Q: The target is a glutathione transferase from Didymodactylos carnosus: MSSYRIIGVSPSTCTQRTLFTAYEREATVELVPLDLMGGAQKKPEHLAKQPFGKIPVLEQQDFVLYESRAIARFINDTATGGQSLVPSDPKQRAIFEQWASLEAGTYNPHIEGLVAQRVFVPMRGGQTDENKVKEHYDALKG

The starting minibinder is: SKGLEKLMKEFYLEMREVRRAIFPNKEKDSPEERARKRREFMRELAERGKKYIAKVLKEGEKEGIPEEEVIIFLPANFQALHSVQMPLM

The two are predicted to dock like this:
Amino acid sequence: MSSYRIIGVSPSTCTQRTLFTAYEREATVELVPLDLMGGAQKKPEHLAKQPFGKIPVLEQQDFVLYESRAIARFINDTATGGQSLVPSDPKQRAIFEQWASLEAGTYNPHIEGLVAQRVFVPMRGGQTDENKVKEHYDALKG
Amino acid sequence: SKGLEKLMKEFYLEMREVRRAIFPNKEKDSPEERARKRREFMRELAERGKKYIAKVLKEGEKEGIPEEEVIIFLPANFQALHSVQMPLM
């Protein structure tokens, strides 16, 4: 049964990453809100699960896992619905991991910039800075 | 908020279908075709994202959620979505 508990908060990018992976795999996921304003992430019961006092944390029975990208792999590897996100063939898996590594280290900062310029700047009544857009696209050449 | 979470899930699934339409057989795409298709996906994300943003702002106002909380929620949606879907493209 593909059922997961995610301790986190819905505004968190990292929490959303784990939820979206579950959505992609058509898995059942429960978001268990953590009271960040009250400091729950720094209390002993949370630190026992995530020693850096961060979110999200995955729970499945006795299994506890942190780091949102690791959680996403676990959900992909253990979910039974939808299409698998990660290939089983070793060479295809290696290429997938290559792209996932590029996403985390190289693409993510420039996607933030592109989304800011193309979506949020106009939403706030501003003008997209086409030089910044060009810089981000140039950085994403591949 | 359950209303915002529902909109977020619906938006994710909409973009999943957009990705599947653009990349039905990604293994057969040349590097140049893949790059062009990734740009197409980003255009769709921006265009559909404007409608999504409007829905989220309206829902937040309806629920009485402070605008500053809604504003923080929105950038995370796009970053998280891309991080999940990019390795699939």
């Amino acid at each position: 049964m593909s059922s997961y508990r995610i301790i986190g908060v819905s505004p968190s990018t990292c929490t959303q990453r784990t939820l979206f992976t579950a959505y992609e795999r058509e898995a059942t996921v429960e978001l268990v809100p953590l009271d960040l304003m009250g400091g729950a992430q720094k209390k002993p019961e949370h630190l026992a699960k995530q020693p850096f006092g961060k979110i999200p944390v995955l729970e499945q029975q006795d299994f506890v896992l942190y780091e949102s990208r690791a959680i996403a792999r676990f959900i992909n590897d253990t979910a039974t619905g939808g299409q698998s996100l990660v290939p089983s063939d070793p060479k295809q898996r290696a290429i997938f991991e290559q792209w996932a590594s590029l996403e985390a280290g190289t693409y993510n900062p420039h996607i933030e910039g592109l989304v800011a310029q193309r979506v949020f700047v106009p939403m706030r009544g501003g003008q997209t800075d086409e030089n910044k857009v060009k810089e981000h696209y140039d950085a994403l050449k591949g | 908020s359950k209303g915002l979470e529902k909109l977020m899930k619906e938006f994710y699934l909409e973009m999943r279908e957009v990705r599947r339409a653009i990349f039905p057989n990604k293994e057969k795409d040349s590097p140049e075709e893949r790059a062009r298709k990734r740009r197409e996906f980003m255009r769709e994300l921006a265009e559909r994202g404007k409608k999504y943003i409007a829905k989220v702002l309206k829902e937040g106002e309806k629920e009485g959620i402070p605008e500053e909380e809604v504003i923080i929620f929105l950038p995370a949606n796009f970053q998280a979505l891309h991080s999940v879907q990019m390795p699939l493209m």

A: All structures and binding outcomes here are computer predictions, not measurements.

Q: What do the binder mutations R38E and F73I do?

A: They are predicted to impair binding severely. In the starting design, Arg38 lies against target Trp99, and Phe73 against target Ser10 and Pro11. The mutant has no reliable pose, so its contacts cannot explain the loss.

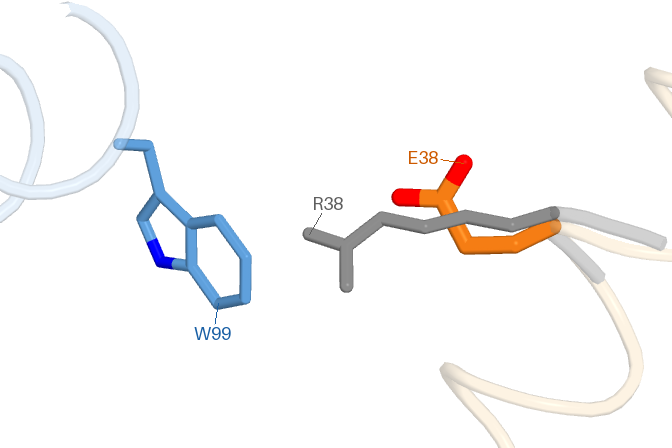
R38E overlaid on the earlier pose beside target Trp99, with the old side chain gray, the new orange and target residues blue. Here and below, any dashes link polar atoms that lie close in one sampled model; some don't hold up in repeat predictions, and the text doesn't count them.

Q: What about L13A, F73Y and L88I?

A: This mutant is computed to be highly unfavorable. The original side chains meet target Tyr23, Ser10/Pro11 and Leu85, respectively. Again the binder cannot be placed with confidence, and no single mutation can be blamed.

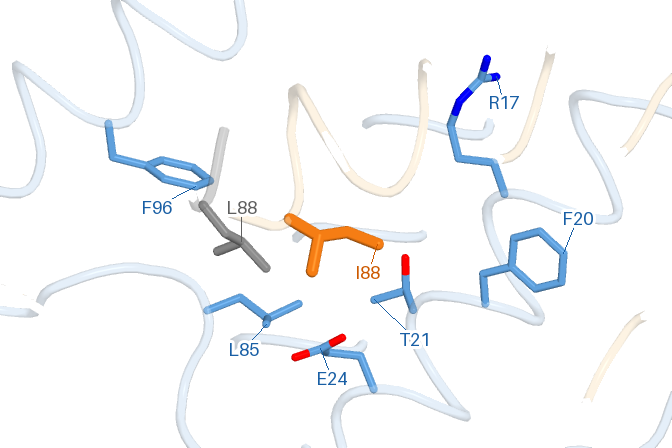
L88I overlaid on the earlier pose near target Phe20, Leu85 and Phe96.

Q: And R16M with F73I?

A: Predicted binding is essentially unchanged. Met16 still touches target Glu24 but loses arginine's hydrogen bond to that backbone and its salt bridge to target Glu26. Ile73 only grazes the target. A new salt bridge from binder Arg20 to target Glu24 may compensate. Since F73I is tolerated here, R38E becomes the likelier cause of the first mutant's loss.

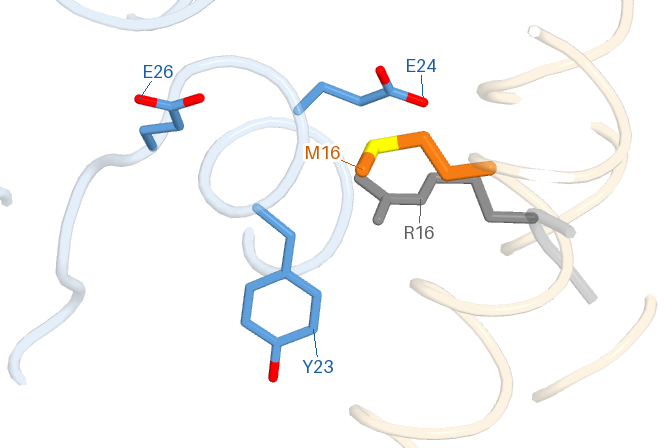
R16M beside target Tyr23, Glu24 and Glu26.

Q: How do A46W and V84M fare?

A: They are expected to hurt. In helix 2, Ala46 brushes target Val119, whereas tryptophan finds no lasting contact. In helix 3, Met84 keeps valine's contacts with target Arg17 and Phe20 and also reaches Thr21. The extra bulk may shift the binder, whose Leu74 leaves target Phe120.

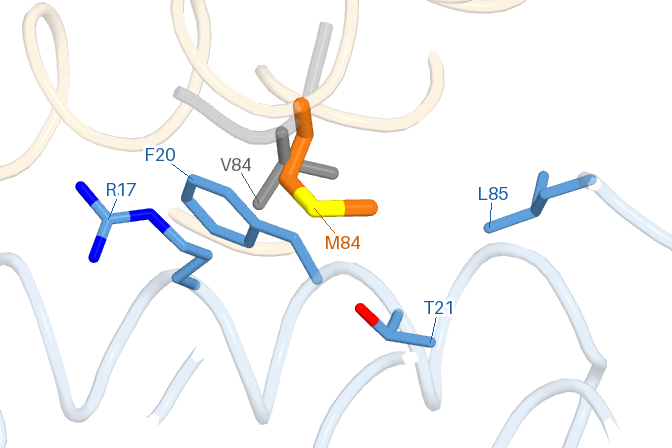
V84M among target Arg17, Phe20, Thr21 and Leu85.

Q: What happens with E5R and K9R in helix 1?

A: They are predicted to diminish binding sharply. Originally, Glu5 skims target Ser10, Tyr23 and Leu31, while Lys9 rests on target Tyr23. Charge reversal at position 5 could be responsible, but there is no dependable pose to check.

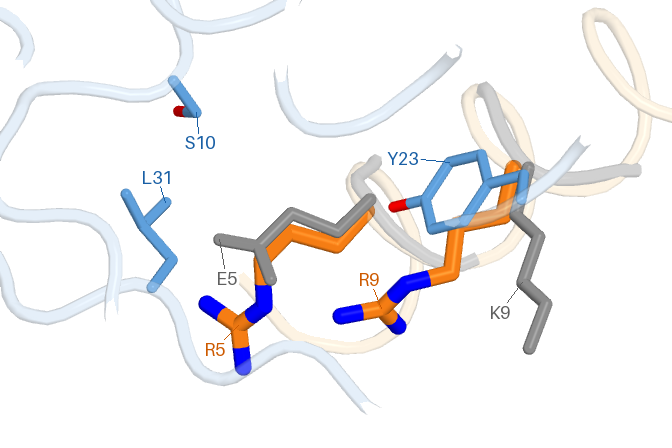
E5R and K9R overlaid on the earlier pose near target Ser10, Tyr23 and Leu31.

Q: What about R16K and P75V?

A: The pair is predicted to improve binding. Lys16 preserves arginine's interactions with target Glu24 and Glu26. Where Pro75 touched target Phe120, Val75 meets Val115 and Val119, and binder Glu68 and Ile72 gain contact with target Met123. Valine plausibly suits this greasy patch and restores a backbone NH to helix 3, though its effect is not isolated. This mutant becomes the current lead.

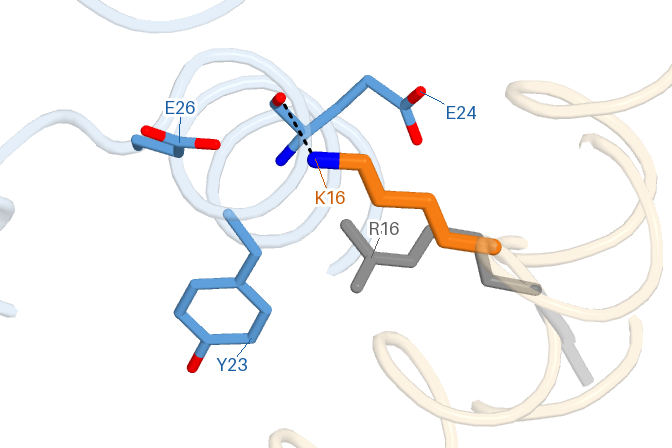
R16K beside target Tyr23, Glu24 and Glu26.

Q: What do R38V and A80E do to that lead?

A: They are computed to be unfavorable. Val38 loses arginine's contact with target Trp99. Glu80 keeps alanine's contacts with target Thr13, Gln16 and Phe20 and forms a salt bridge to Arg17. That bridge may not repay the cost of burying a larger, charged group.

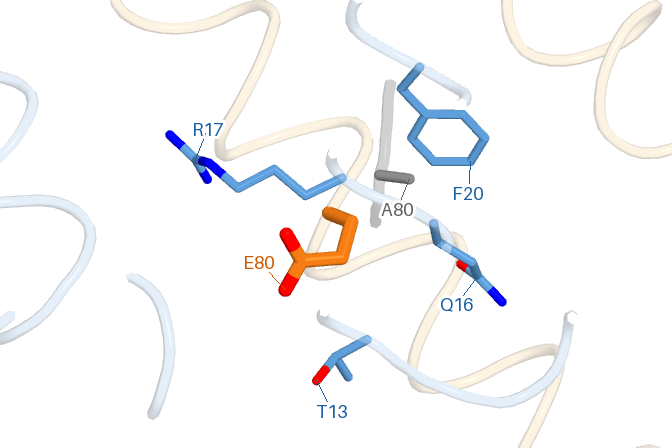
A80E among target Thr13, Gln16, Arg17 and Phe20.

Q: And E5D, E32A and N77T?

A: Together they are expected to help. Asp5 hydrogen-bonds to target Ser10, which glutamate merely touched. Thr77 retains asparagine's hydrogen bonds to target Gln16 and adds packing against Phe20, as might suit a side chain with both a hydroxyl and a methyl. Position 32 has no persistent target contact either way. All three mutations join the current lead.

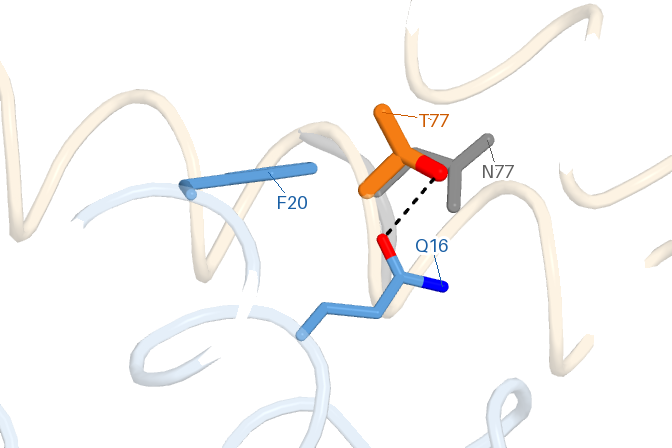
N77T beside target Gln16 and Phe20.

Q: How about Q79N with A80F?

A: Binding is predicted to diminish greatly. Gln79 hydrogen-bonds to target Thr13 and packs against it, Ile111 and Val115, but the shorter asparagine keeps only Ile111. Phe80 loses alanine's contact with target Gln16. Lost reach at 79 and crowding at 80 are both plausible causes.

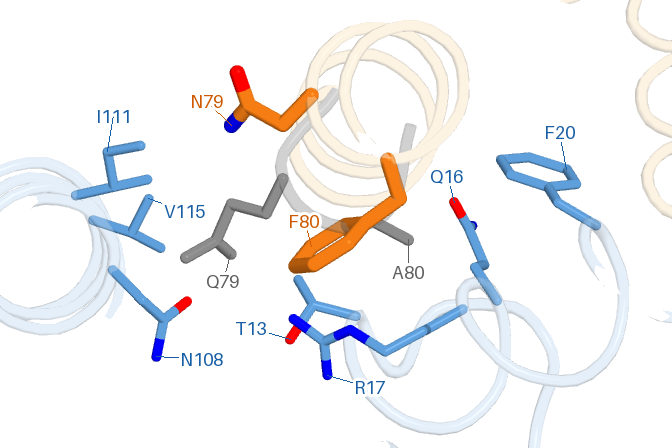
A80F and Q79N near target Thr13, Gln16, Arg17, Phe20, Ile111 and Val115.

Q: What do Q85M and M86L give?

A: They are predicted to boost binding, and both enter the current lead. Position 85 hardly touches target Glu24 before or after, and Leu86 meets the same target residues as methionine: Trp99, Glu103 and Tyr107. The contacts do not explain the gain, though the less flexible leucine may settle against the rings at lower cost.

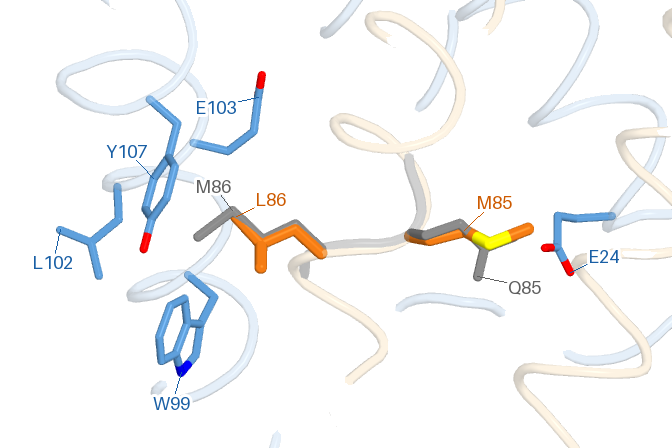
M86L and Q85M near target Glu24, Trp99, Glu103 and Tyr107.

Q: And K9F with L13M?

A: The pair is computed to be neutral and is not carried forward. Phe9 rests on target Tyr23 as lysine does, and position 13 stays at that ring's fringe. An aromatic partner seems to add little here.

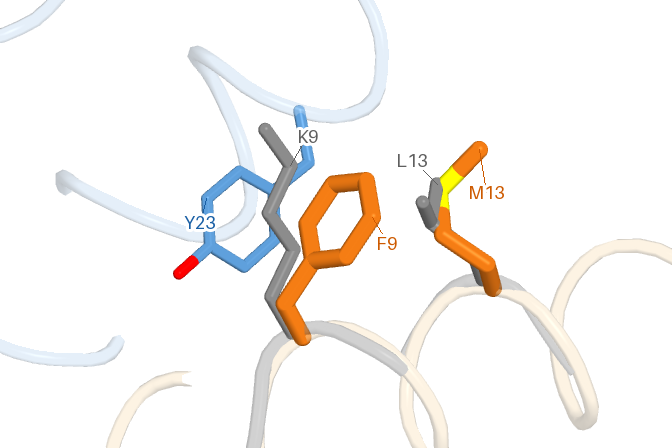
K9F and L13M beside target Tyr23.

Q: What about R20M, E69Q and V84D?

A: This combination is predicted to impair binding. Position 20 has no stable contact either way, and Gln69 sits more loosely on target Pro11 than glutamate. Asp84 still touches target Arg17 and hydrogen-bonds to Thr21, but binder Thr77 leaves target Phe20. Placing a carboxylate in this partly nonpolar spot may cost more than the bond returns.

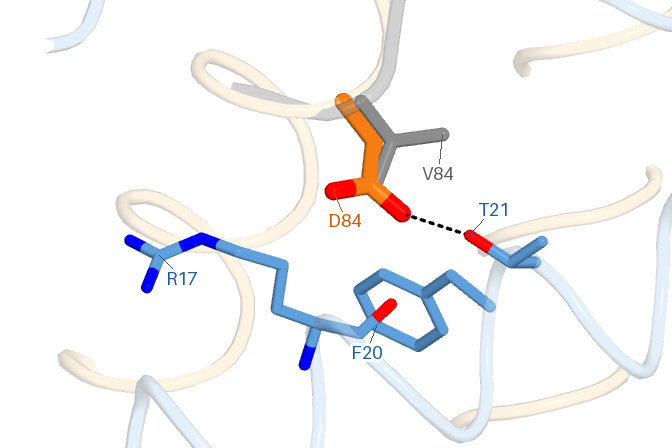
V84D among target Arg17, Phe20 and Thr21.

Q: How do R38I and P87L fare?

A: They are expected to hurt badly. Ile38 lacks arginine's contact with target Trp99. Leu87 keeps proline's contacts with target Phe96 and Ala100 but also loses Trp99, as does binder Leu86. Uncovering this large ring is a likely reason, and either mutation could contribute.

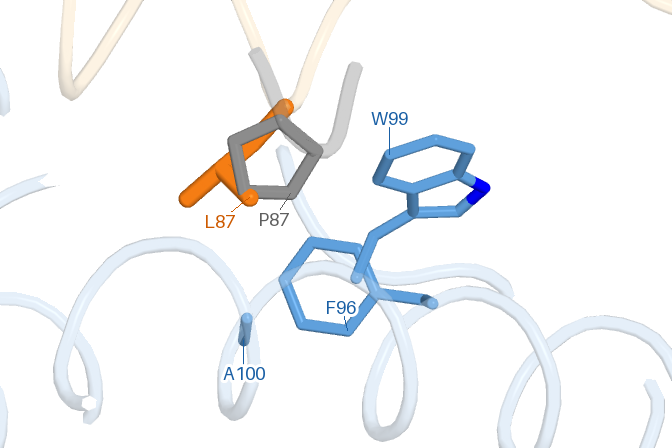
P87L beside target Phe96, Trp99 and Ala100.

Q: And E27K with T77V?

A: The computed effect is unfavorable. Loop residue 27 touches target Gln92 with either charge. Val77 resembles threonine in shape and still packs on target Phe20, but the hydrogen bonds to Gln16 disappear, including one from the backbone of binder Phe73. This suggests the hydroxyl matters, although E27K may contribute.

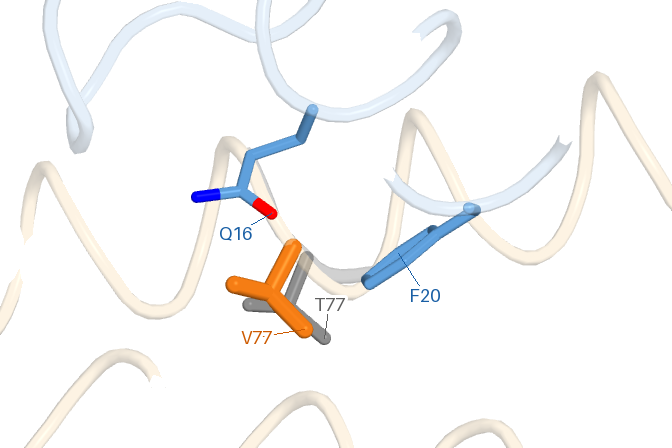
T77V beside target Gln16 and Phe20.

Q: What happens with F73Y and A80D?

A: Binding is predicted to be strongly impaired. Tyr73 keeps phenylalanine's contacts with target Ser10, Pro11 and Gln16. Asp80 keeps alanine's neighbors and adds a salt bridge to target Arg17, while binder Arg38 slips off target Trp99. Every replacement of Ala80 has accompanied a loss, suggesting little room there, but F73Y also appears in two very poor mutants.

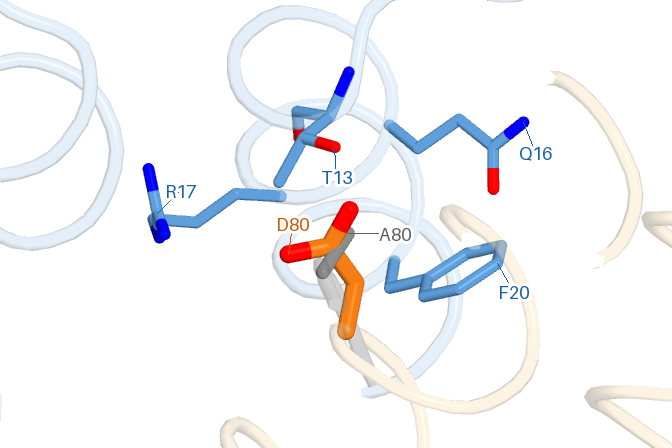
A80D among target Thr13, Gln16, Arg17 and Phe20.

Q: What about M8F and F73M?

A: They are predicted to diminish binding. Met8 fits against target Gln16, Phe20 and Tyr23, whereas the rigid Phe8 makes only glancing contacts. Met73 keeps target Pro11 but loses Ser10 and the backbone hydrogen bond to Gln16. Both seem to fit less closely.

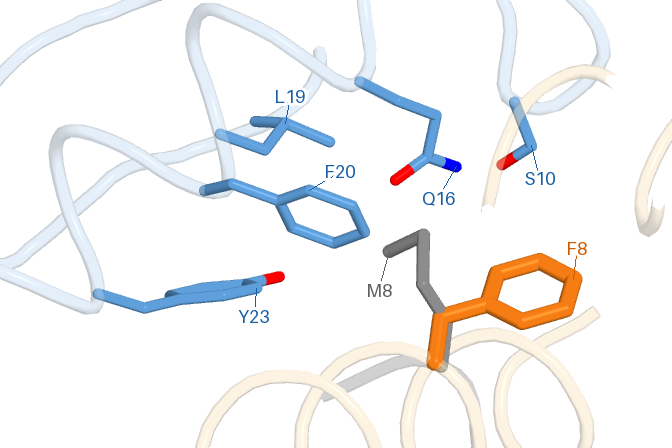
M8F near target Ser10, Gln16, Leu19, Phe20 and Tyr23.

Q: Which design is best overall?

A: The current lead, carrying E5D, R16K, E32A, P75V, N77T, Q85M and M86L. It has a confidently modelled interface and is predicted to improve binding greatly over the start.

Its sequence is: SKGLDKLMKEFYLEMKEVRRAIFPNKEKDSPAERARKRREFMRELAERGKKYIAKVLKEGEKEGIPEEEVIIFLVATFQALHSVMLPLM

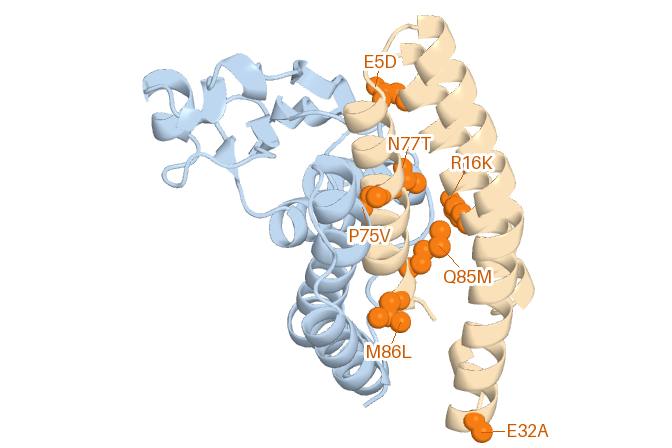
The final complex, with the target pale blue, the binder pale orange and side chains that differ from the start as orange spheres.

Q: What does this target want from a binder?

A: The predictions favor a closely fitted helix 3, although combined mutations make each preference an inference. Binder Ala80 should stay small against target Thr13, Gln16, Arg17 and Phe20. Position 77 favors a small hydrogen-bonding side chain such as threonine for target Gln16, and position 79 needs glutamine's reach to target Thr13 and Val115. Compact nonpolar residues suit 75, against target Val115 and Val119, and 84, against target Arg17. Binder Leu86 and Pro87, with the long Arg38 from helix 2, cover target Trp99.

In helix 1, the predictions favor Asp5 for target Ser10, flexible Met8 against target Phe20 and Tyr23, and binder Tyr12, Lys16 and Arg19 around target Glu24. They disfavor bulk or negative charge at 80 and 84, shortening Arg38, tyrosine at 73 and the arginine pair at 5 and 9. A new salt bridge or hydrogen bond does not guarantee better predicted binding, especially when packing is lost elsewhere.